# Mutating a minibinder against 3-hydroxyacyl-CoA dehydrogenase

The target is 3-hydroxyacyl-CoA dehydrogenase from Actinomycetes.

Target sequence: MTLTNQVATDQPDPAKFFAEICAAYVEVLAGLRRPEQLARWLSDGAYYDVCQRYRRGARQRQLTGTNHRPEIVLRTTKTFLTDKNAYQGVVILQISGAVKAVSVRAELIHERFRITELVLISS

Starting binder: MSEEEKEKKALKIAEEAFKEIGADFGDENIEKMTKAAALASFLLNKNGFSPSEIVRFVEIELDKVSNQ

A model of the two together, with the target as the first chain:
């Protein structure tokens, strides 16, 4: 409702976008989604980092012999405007019963977000 | 344990995790806030709190440090 009434279409919602991107990122780490499916929203550096973590996740699954699909539940997103067109945020989500946190940095360019940093923090 | 005692214990665990990482009031360092949230989540899990409880208490601490 608020999105249609706010007509802030030239001001996209960072919290919704960050939460969605983080859920997709966790799917990449779990091998359920290819990194290329996120590439259009990532800076070159962030994309490289995602690809490297995808490879590490694949190796870990091979070593442990697990191929199960994690349950991913989005919980809380906090976003901070750090500059006229730059955002940072923390996304809290649940992965197979464990609560995890993701650090996100993004720029707003031509009304589209470009993720410059995306890091899942392990305990 | 009463609900009040559980809440007090959980808040203390989360608060101490944030202090250990150095994520204090008015901290704008996202990496520190994220690490503190992860540590708090880990410690609350080790103390037997459910995922829903963990999220609630971590969010309370995130709100404190991010708003001040």
């Amino acid at each position: 409702m608020t999105l249609t009434n706010q007509v802030a279409t030239d001001q996209p919602d960072p919290a919704k976008f960050f939460a969605e991107i983080c859920a997709a990122y966790v799917e990449v780490l779990a091998g359920l989604r290819r990194p290329e499916q996120l590439a259009r929203w990532l800076s070159d550096g962030a994309y490289y980092d995602v690809c490297q973590r995808y490879r590490r996740g694949a190796r870990q699954r091979q070593l442990t012999g697990t191929n199960h699909r994690p349950e991913i539940v989005l919980r809380t997103t906090k976003t901070f405007l750090t500059d006229k067109n730059a955002y940072q945020g923390v996304v809290i989500l649940q992965i197979s019963g464990a609560v995890k946190a993701v650090s996100v940095r993004a720029e707003l360019i031509h009304e589209r977000f470009r993720i410059t940093e995306l890091v899942l923090i392990s305990s | 344990m009463s609900e009040e005692e559980k809440e007090k214990k959980a808040l203390k665990i989360a608060e101490e995790a944030f202090k250990e990482i150095g994520a204090d009031f008015g901290d704008e360092n996202i990496e520190k806030m994220t690490k503190a949230a992860a540590l708090a989540s880990f410690l609350l899990n080790k103390n037997g709190f459910s995922p829903s409880e963990i999220v609630r208490f971590v969010e309370i601490e995130l709100d404190k440090v991010s708003n001040q």

All structures and binding outcomes here are computed predictions, not measurements.

## Round 1: N47E

N47E likely makes a far poorer binder than the starting design, which remains the incumbent. Asn47, on binder helix 2, has no stable contact with the target, yet the glutamate variant cannot be docked reliably. The contacts do not explain the loss.

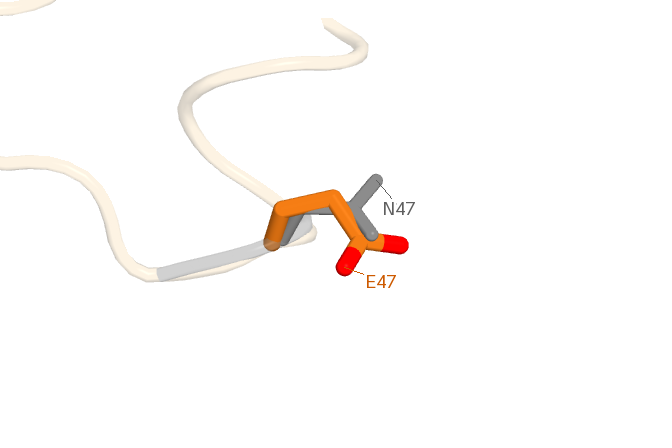
N47E, with the old side chain gray and the new one orange; target residues, blue in close-ups, are too distant to appear. Throughout, dashed lines are the polar contacts of just the one model drawn; some don't hold up in repeat predictions, and the text doesn't count them.

## Round 2: V55D

For V55D, predicted binding is much lower. Val55 on binder helix 3 rests against the target's Arg75 and Val99, whereas the mutant has no dependable pose. Aspartate could in principle pair with arginine, but burying its charge beside Val99 probably costs too much.

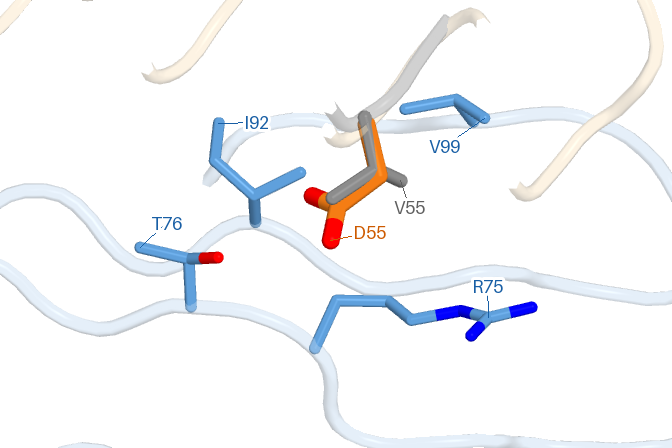
V55D with target residues Arg75, Thr76, Ile92 and Val99.

## Round 3: D24K

Modeling places D24K far below the incumbent. Asp24 lies in a binder loop without a lasting target partner, but reversing its charge leaves the complex uncertain. No direct contact accounts for this.

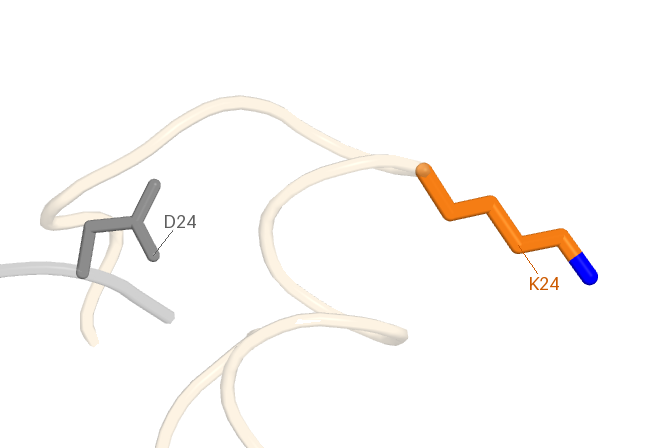
D24K, with no target residue near enough to draw.

## Round 4: T34M

Binding after T34M is expected to be far worse than the incumbent's. Thr34 on binder helix 2 nestles among the target's Ala101, Val102, Ser103 and Ile121. Methionine yields no convincing complex, which suggests a site closely fitted to threonine's size and shape.

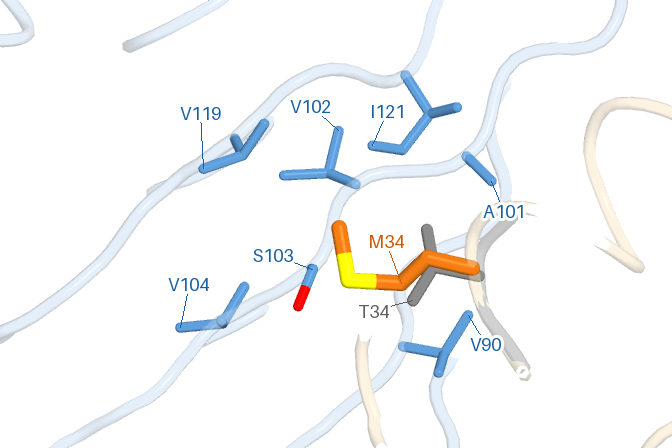
T34M among target residues including Val90, Ala101, Val102, Ser103 and Ile121.

## Round 5: E20K/I30V/F42D

E20K/I30V/F42D seems to help predicted binding, and all three mutations enter the incumbent. On binder helix 2, Ile30 touches the target's Phe80, Gln88, Gly89 and Val90. The shorter Val30 keeps Gln88 and Gly89, trades the others for Ser103 and Arg105, and adds a backbone hydrogen bond to Gln88. The binder's Glu31 gains a salt bridge to Arg105, although it also nears the target's like-charged Glu117.

Farther along the helix, Asp42 only grazes the target's Ser123, where Phe42 makes fuller contact. Position 20 on helix 1 has no lasting contact as either residue. The rearrangement around Val30 is a plausible source of the gain, but no single mutation can be credited.

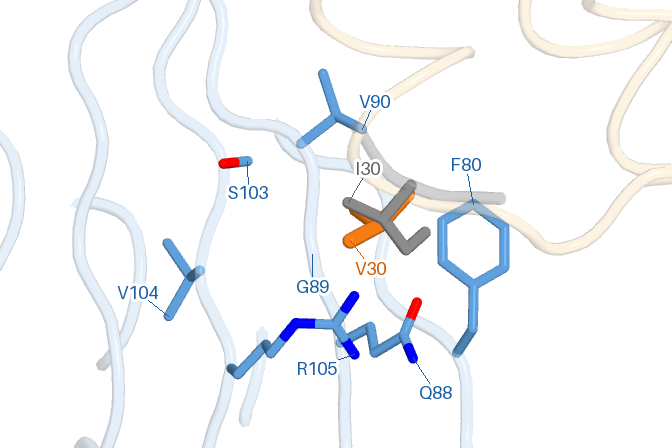
I30V with target residues including Phe80, Gln88, Gly89, Ser103 and Arg105.

## Round 6: M33V/L39Y/S41W

M33V/L39Y/S41W likely gives a much poorer binder than the incumbent. On helix 2, Met33 leans on the target's Phe80, Leu39 skims Ser123, and Ser41 meets Val99. The mutant has no reliable placement. Shortening Met33 may leave a gap and the new rings may crowd the interface, but these effects cannot be separated.

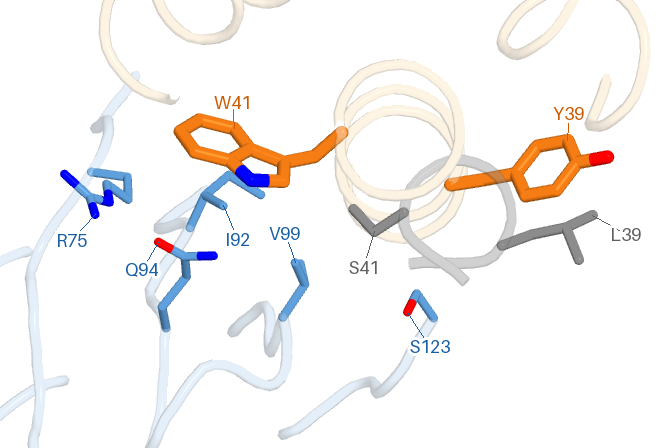
S41W and L39Y with target residues Arg75, Ile92, Gln94, Val99 and Ser123.

## Round 7: E28D/T34V/V55I

For E28D/T34V/V55I, computed binding is much lower. In the incumbent, loop residue Glu28 brushes the target's Gln88, Thr34 sits among Val90, Ala101, Val102, Ser103 and Ile121, and Val55 meets Arg75 and Val99. Each mutation looks modest: a methylene removed, a hydroxyl exchanged for a methyl, a methylene added. Together they leave no trustworthy pose from which to assign blame.

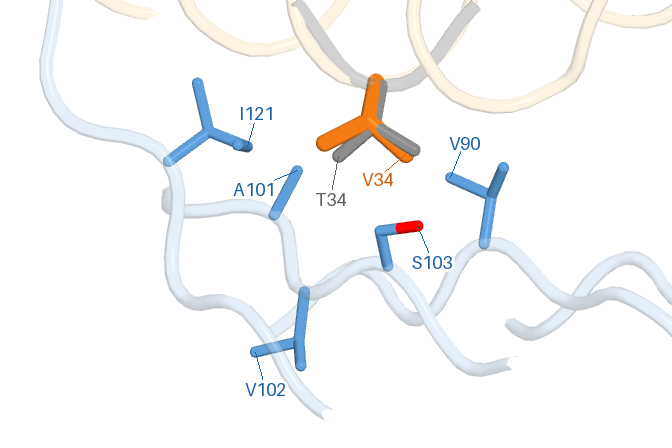
T34V with target residues Val90, Ala101, Val102, Ser103 and Ile121.

## Round 8: V55I

Prediction puts V55I alone far below the incumbent. The binder's Ile55 still touches the target's Val99 but meets Leu74 and Thr76 instead of Arg75. Since aspartate also fares badly here, the site appears to need valine's shape as well as its nonpolar character. This mutation could suffice to explain round 7.

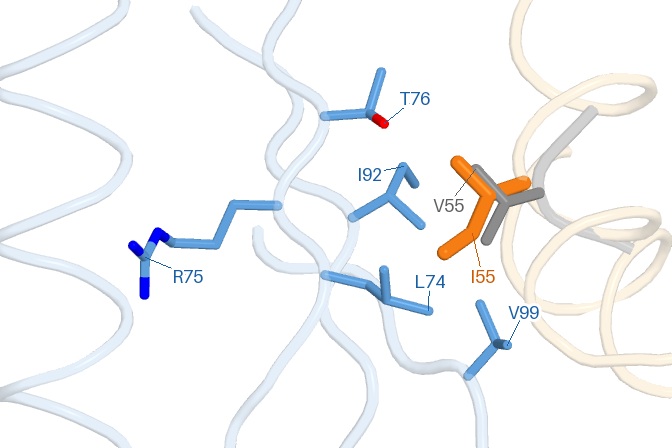
V55I with target residues Leu74, Arg75, Thr76, Ile92 and Val99.

## Round 9: V30P

After V30P, modeled binding is far worse than the incumbent's. The binder's Val30 lies against the target's Gln88, Gly89, Ser103 and Arg105, with a backbone hydrogen bond to Gln88. The mutant's position is unresolved. Proline lacks an amide hydrogen and constrains the backbone, so it may disturb both that bond and the surrounding fit.

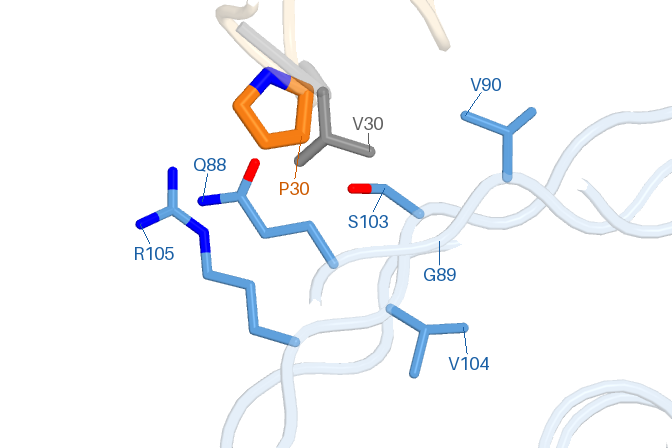
V30P with target residues including Gln88, Gly89, Ser103 and Arg105.

## Round 10: T34F/S41W/V55Q

T34F/S41W/V55Q seems to hurt predicted binding severely. It enlarges three compact binder residues: Thr34, facing the target strand around Val102, and Ser41 and Val55, both against the target's Val99. No credible complex emerges. Crowding is a reasonable inference, though each mutation's share is unknown.

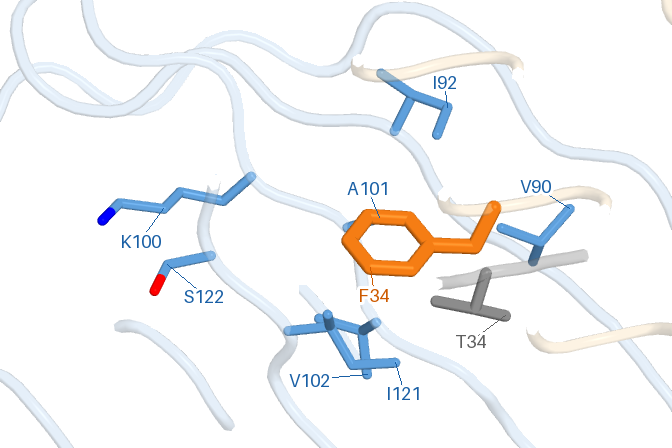
T34F with target residues including Val90, Ile92, Ala101, Val102 and Ile121.

## Round 11: M33F

With M33F, the binder is predicted to be poorer than the incumbent. Phe33 contacts the target's Phe80, as methionine does, but the binder's Val30 loses Gly89 and its Glu31 loses the salt bridge to Arg105. The rigid ring may nudge this part of helix 2 out of place, where flexible methionine can adapt.

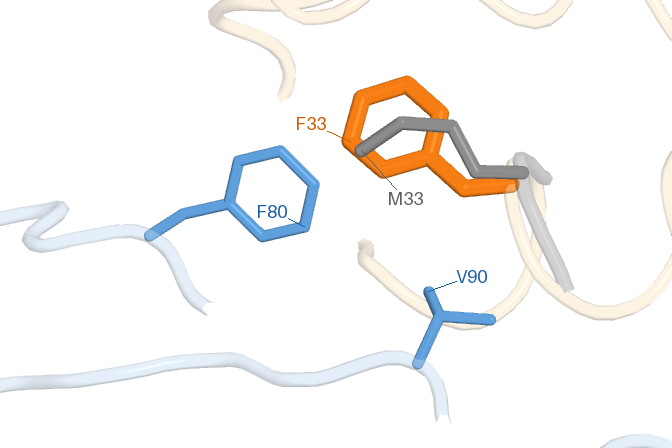
M33F with target residues Phe80 and Val90.

## Round 12: S52D

For S52D, predicted binding is higher, and the mutation joins the incumbent. Ser52 on binder helix 3 scarcely reaches the target's Arg75, whereas Asp52 forms a salt bridge with it. The charge pair apparently outweighs two losses: contact between the binder's Pro51 and the target's Gln94, and a hydrogen bond from the binder's Gln68 to the target backbone at Thr79.

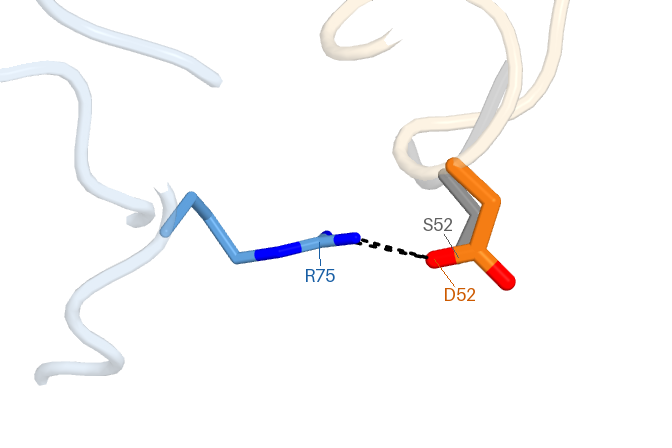
S52D with target residue Arg75.

## Round 13: D52Y

Modeling ranks D52Y far below the new incumbent. Tyrosine removes the binder charge that pairs with the target's Arg75, and no well-defined complex remains. Because uncharged serine is tolerated here, the ring's bulk probably adds to the cost.

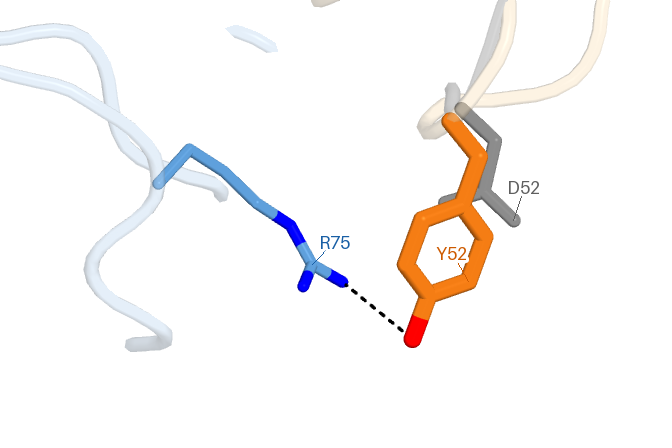
D52Y with target residue Arg75.

## Round 14: T34I/A38Y/P51D

Binding after T34I/A38Y/P51D is expected to be much worse than the incumbent's. The binder's Thr34 and Ala38 both abut the target's Ile121, while Pro51 on helix 3 lightly touches Arg75, Gln94, Gly97 and Val99. The mutant cannot be placed with assurance. Added bulk around Ile121 may be responsible, although replacing proline could also alter helix 3.

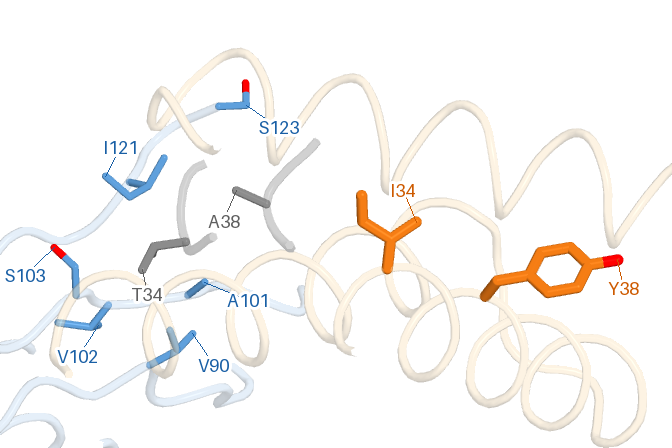
T34I and A38Y with target residues including Val90, Ala101, Ile121 and Ser123.

## Round 15: S41R

S41R seems to weaken computed binding sharply. Like serine, the binder's Arg41 touches the target's Val99, and it adds a hydrogen bond to that residue's backbone. Elsewhere on helix 2, Val30 gains the target's Val90 while Lys35 loses Ile121. Accommodating a long, charged side chain may cost more than the new bond returns.

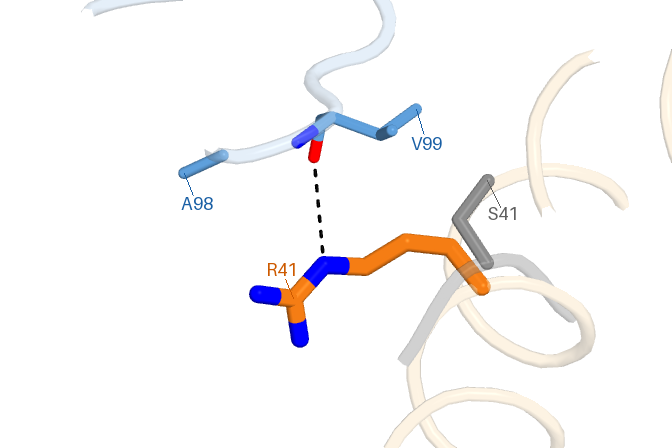
S41R with target residues Ala98 and Val99.

## Round 16: D27N

D27N likely leaves the binder on par with the incumbent, and it is not carried forward. Loop residue Asp27 has no persistent partner, and Asn27 only brushes the target's Thr82 and Gln88. Charge at this peripheral position appears to matter little.

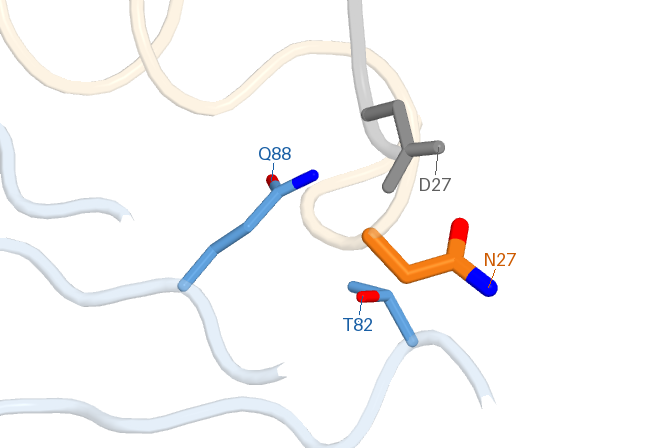
D27N with target residues Thr82 and Gln88.

## Round 17: T34I

For T34I alone, modeled binding is much lower. The binder's Ile34 retains the target's Val90 and Ser103 but loses Ala101, Val102 and Ile121. Nearby, Val30 gains Phe80 while giving up Gly89, Ser103 and Arg105. As with methionine, a larger side chain lacking the hydroxyl seems to unseat helix 2.

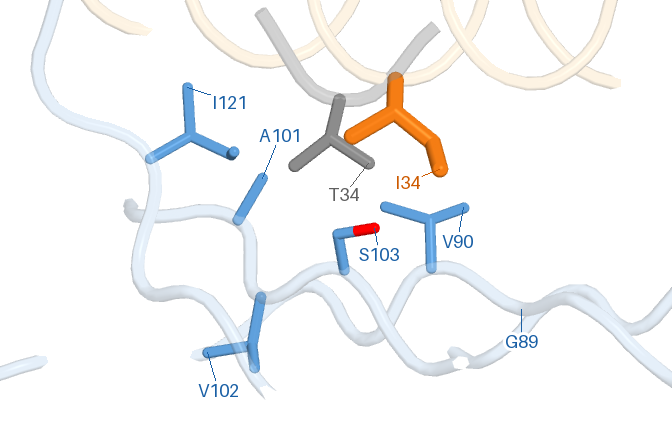
T34I with target residues Gly89, Val90, Ala101, Val102, Ser103 and Ile121.

## Round 18: E28L

Prediction places E28L above the incumbent, and the mutation is kept. In the binder loop, Glu28 hardly reaches the target's Gln88, whereas Leu28 settles against Phe80. The binder's Val30 also gains Phe80 while releasing Ser103 and Arg105. Together with Met33, they form a nonpolar cluster around the target's ring, which plausibly explains the gain.

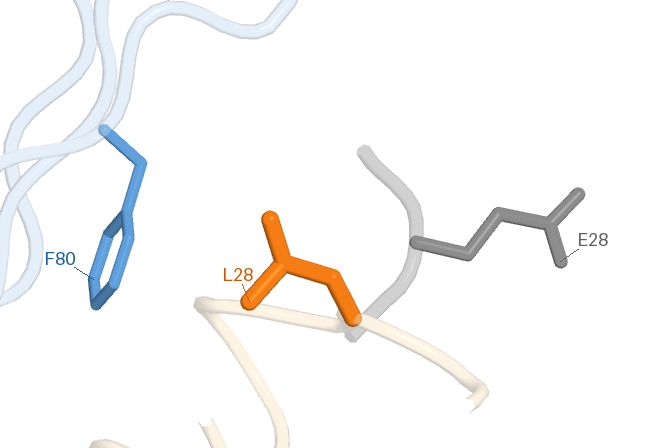
E28L with target residue Phe80.

## What the target wants from a binder

The best design carries E20K/E28L/I30V/F42D/S52D. Its interface is modeled with confidence, and it is predicted to bind far better than the starting design.

Final binder: MSEEEKEKKALKIAEEAFKKIGADFGDLNVEKMTKAAALASDLLNKNGFSPDEIVRFVEIELDKVSNQ

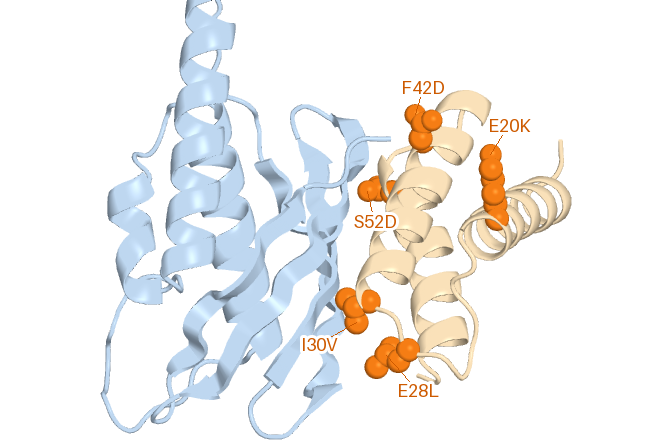
The whole final complex, with the target pale blue, the binder pale orange and the side chains that differ from the start as orange spheres.

The predictions favor aliphatic side chains around the target's Phe80, supplied by the binder's Leu28, Val30 and Met33. They favor compact residues along the rest of that face of helix 2: Thr34 against the target's Val90, Ala101 to Ser103 and Ile121, Ala38 against Ile121, and Ser41 against Val99.

On helix 3, Ile54 and Val55 cover the target's Val99, and Leu62 covers Val90 and Ile92. Acidic binder residues complement the neighboring positive charges, with Asp52 pairing with the target's Arg75, and Glu59 and Asp63 with Lys78.

The predictions disfavor enlarging binder positions 34, 41 or 55, placing aspartate at 55 or proline at 30, and introducing aromatic rings at 33 or 52. They also urge caution with charge changes outside the contact surface, where D24K and N47E both fare badly.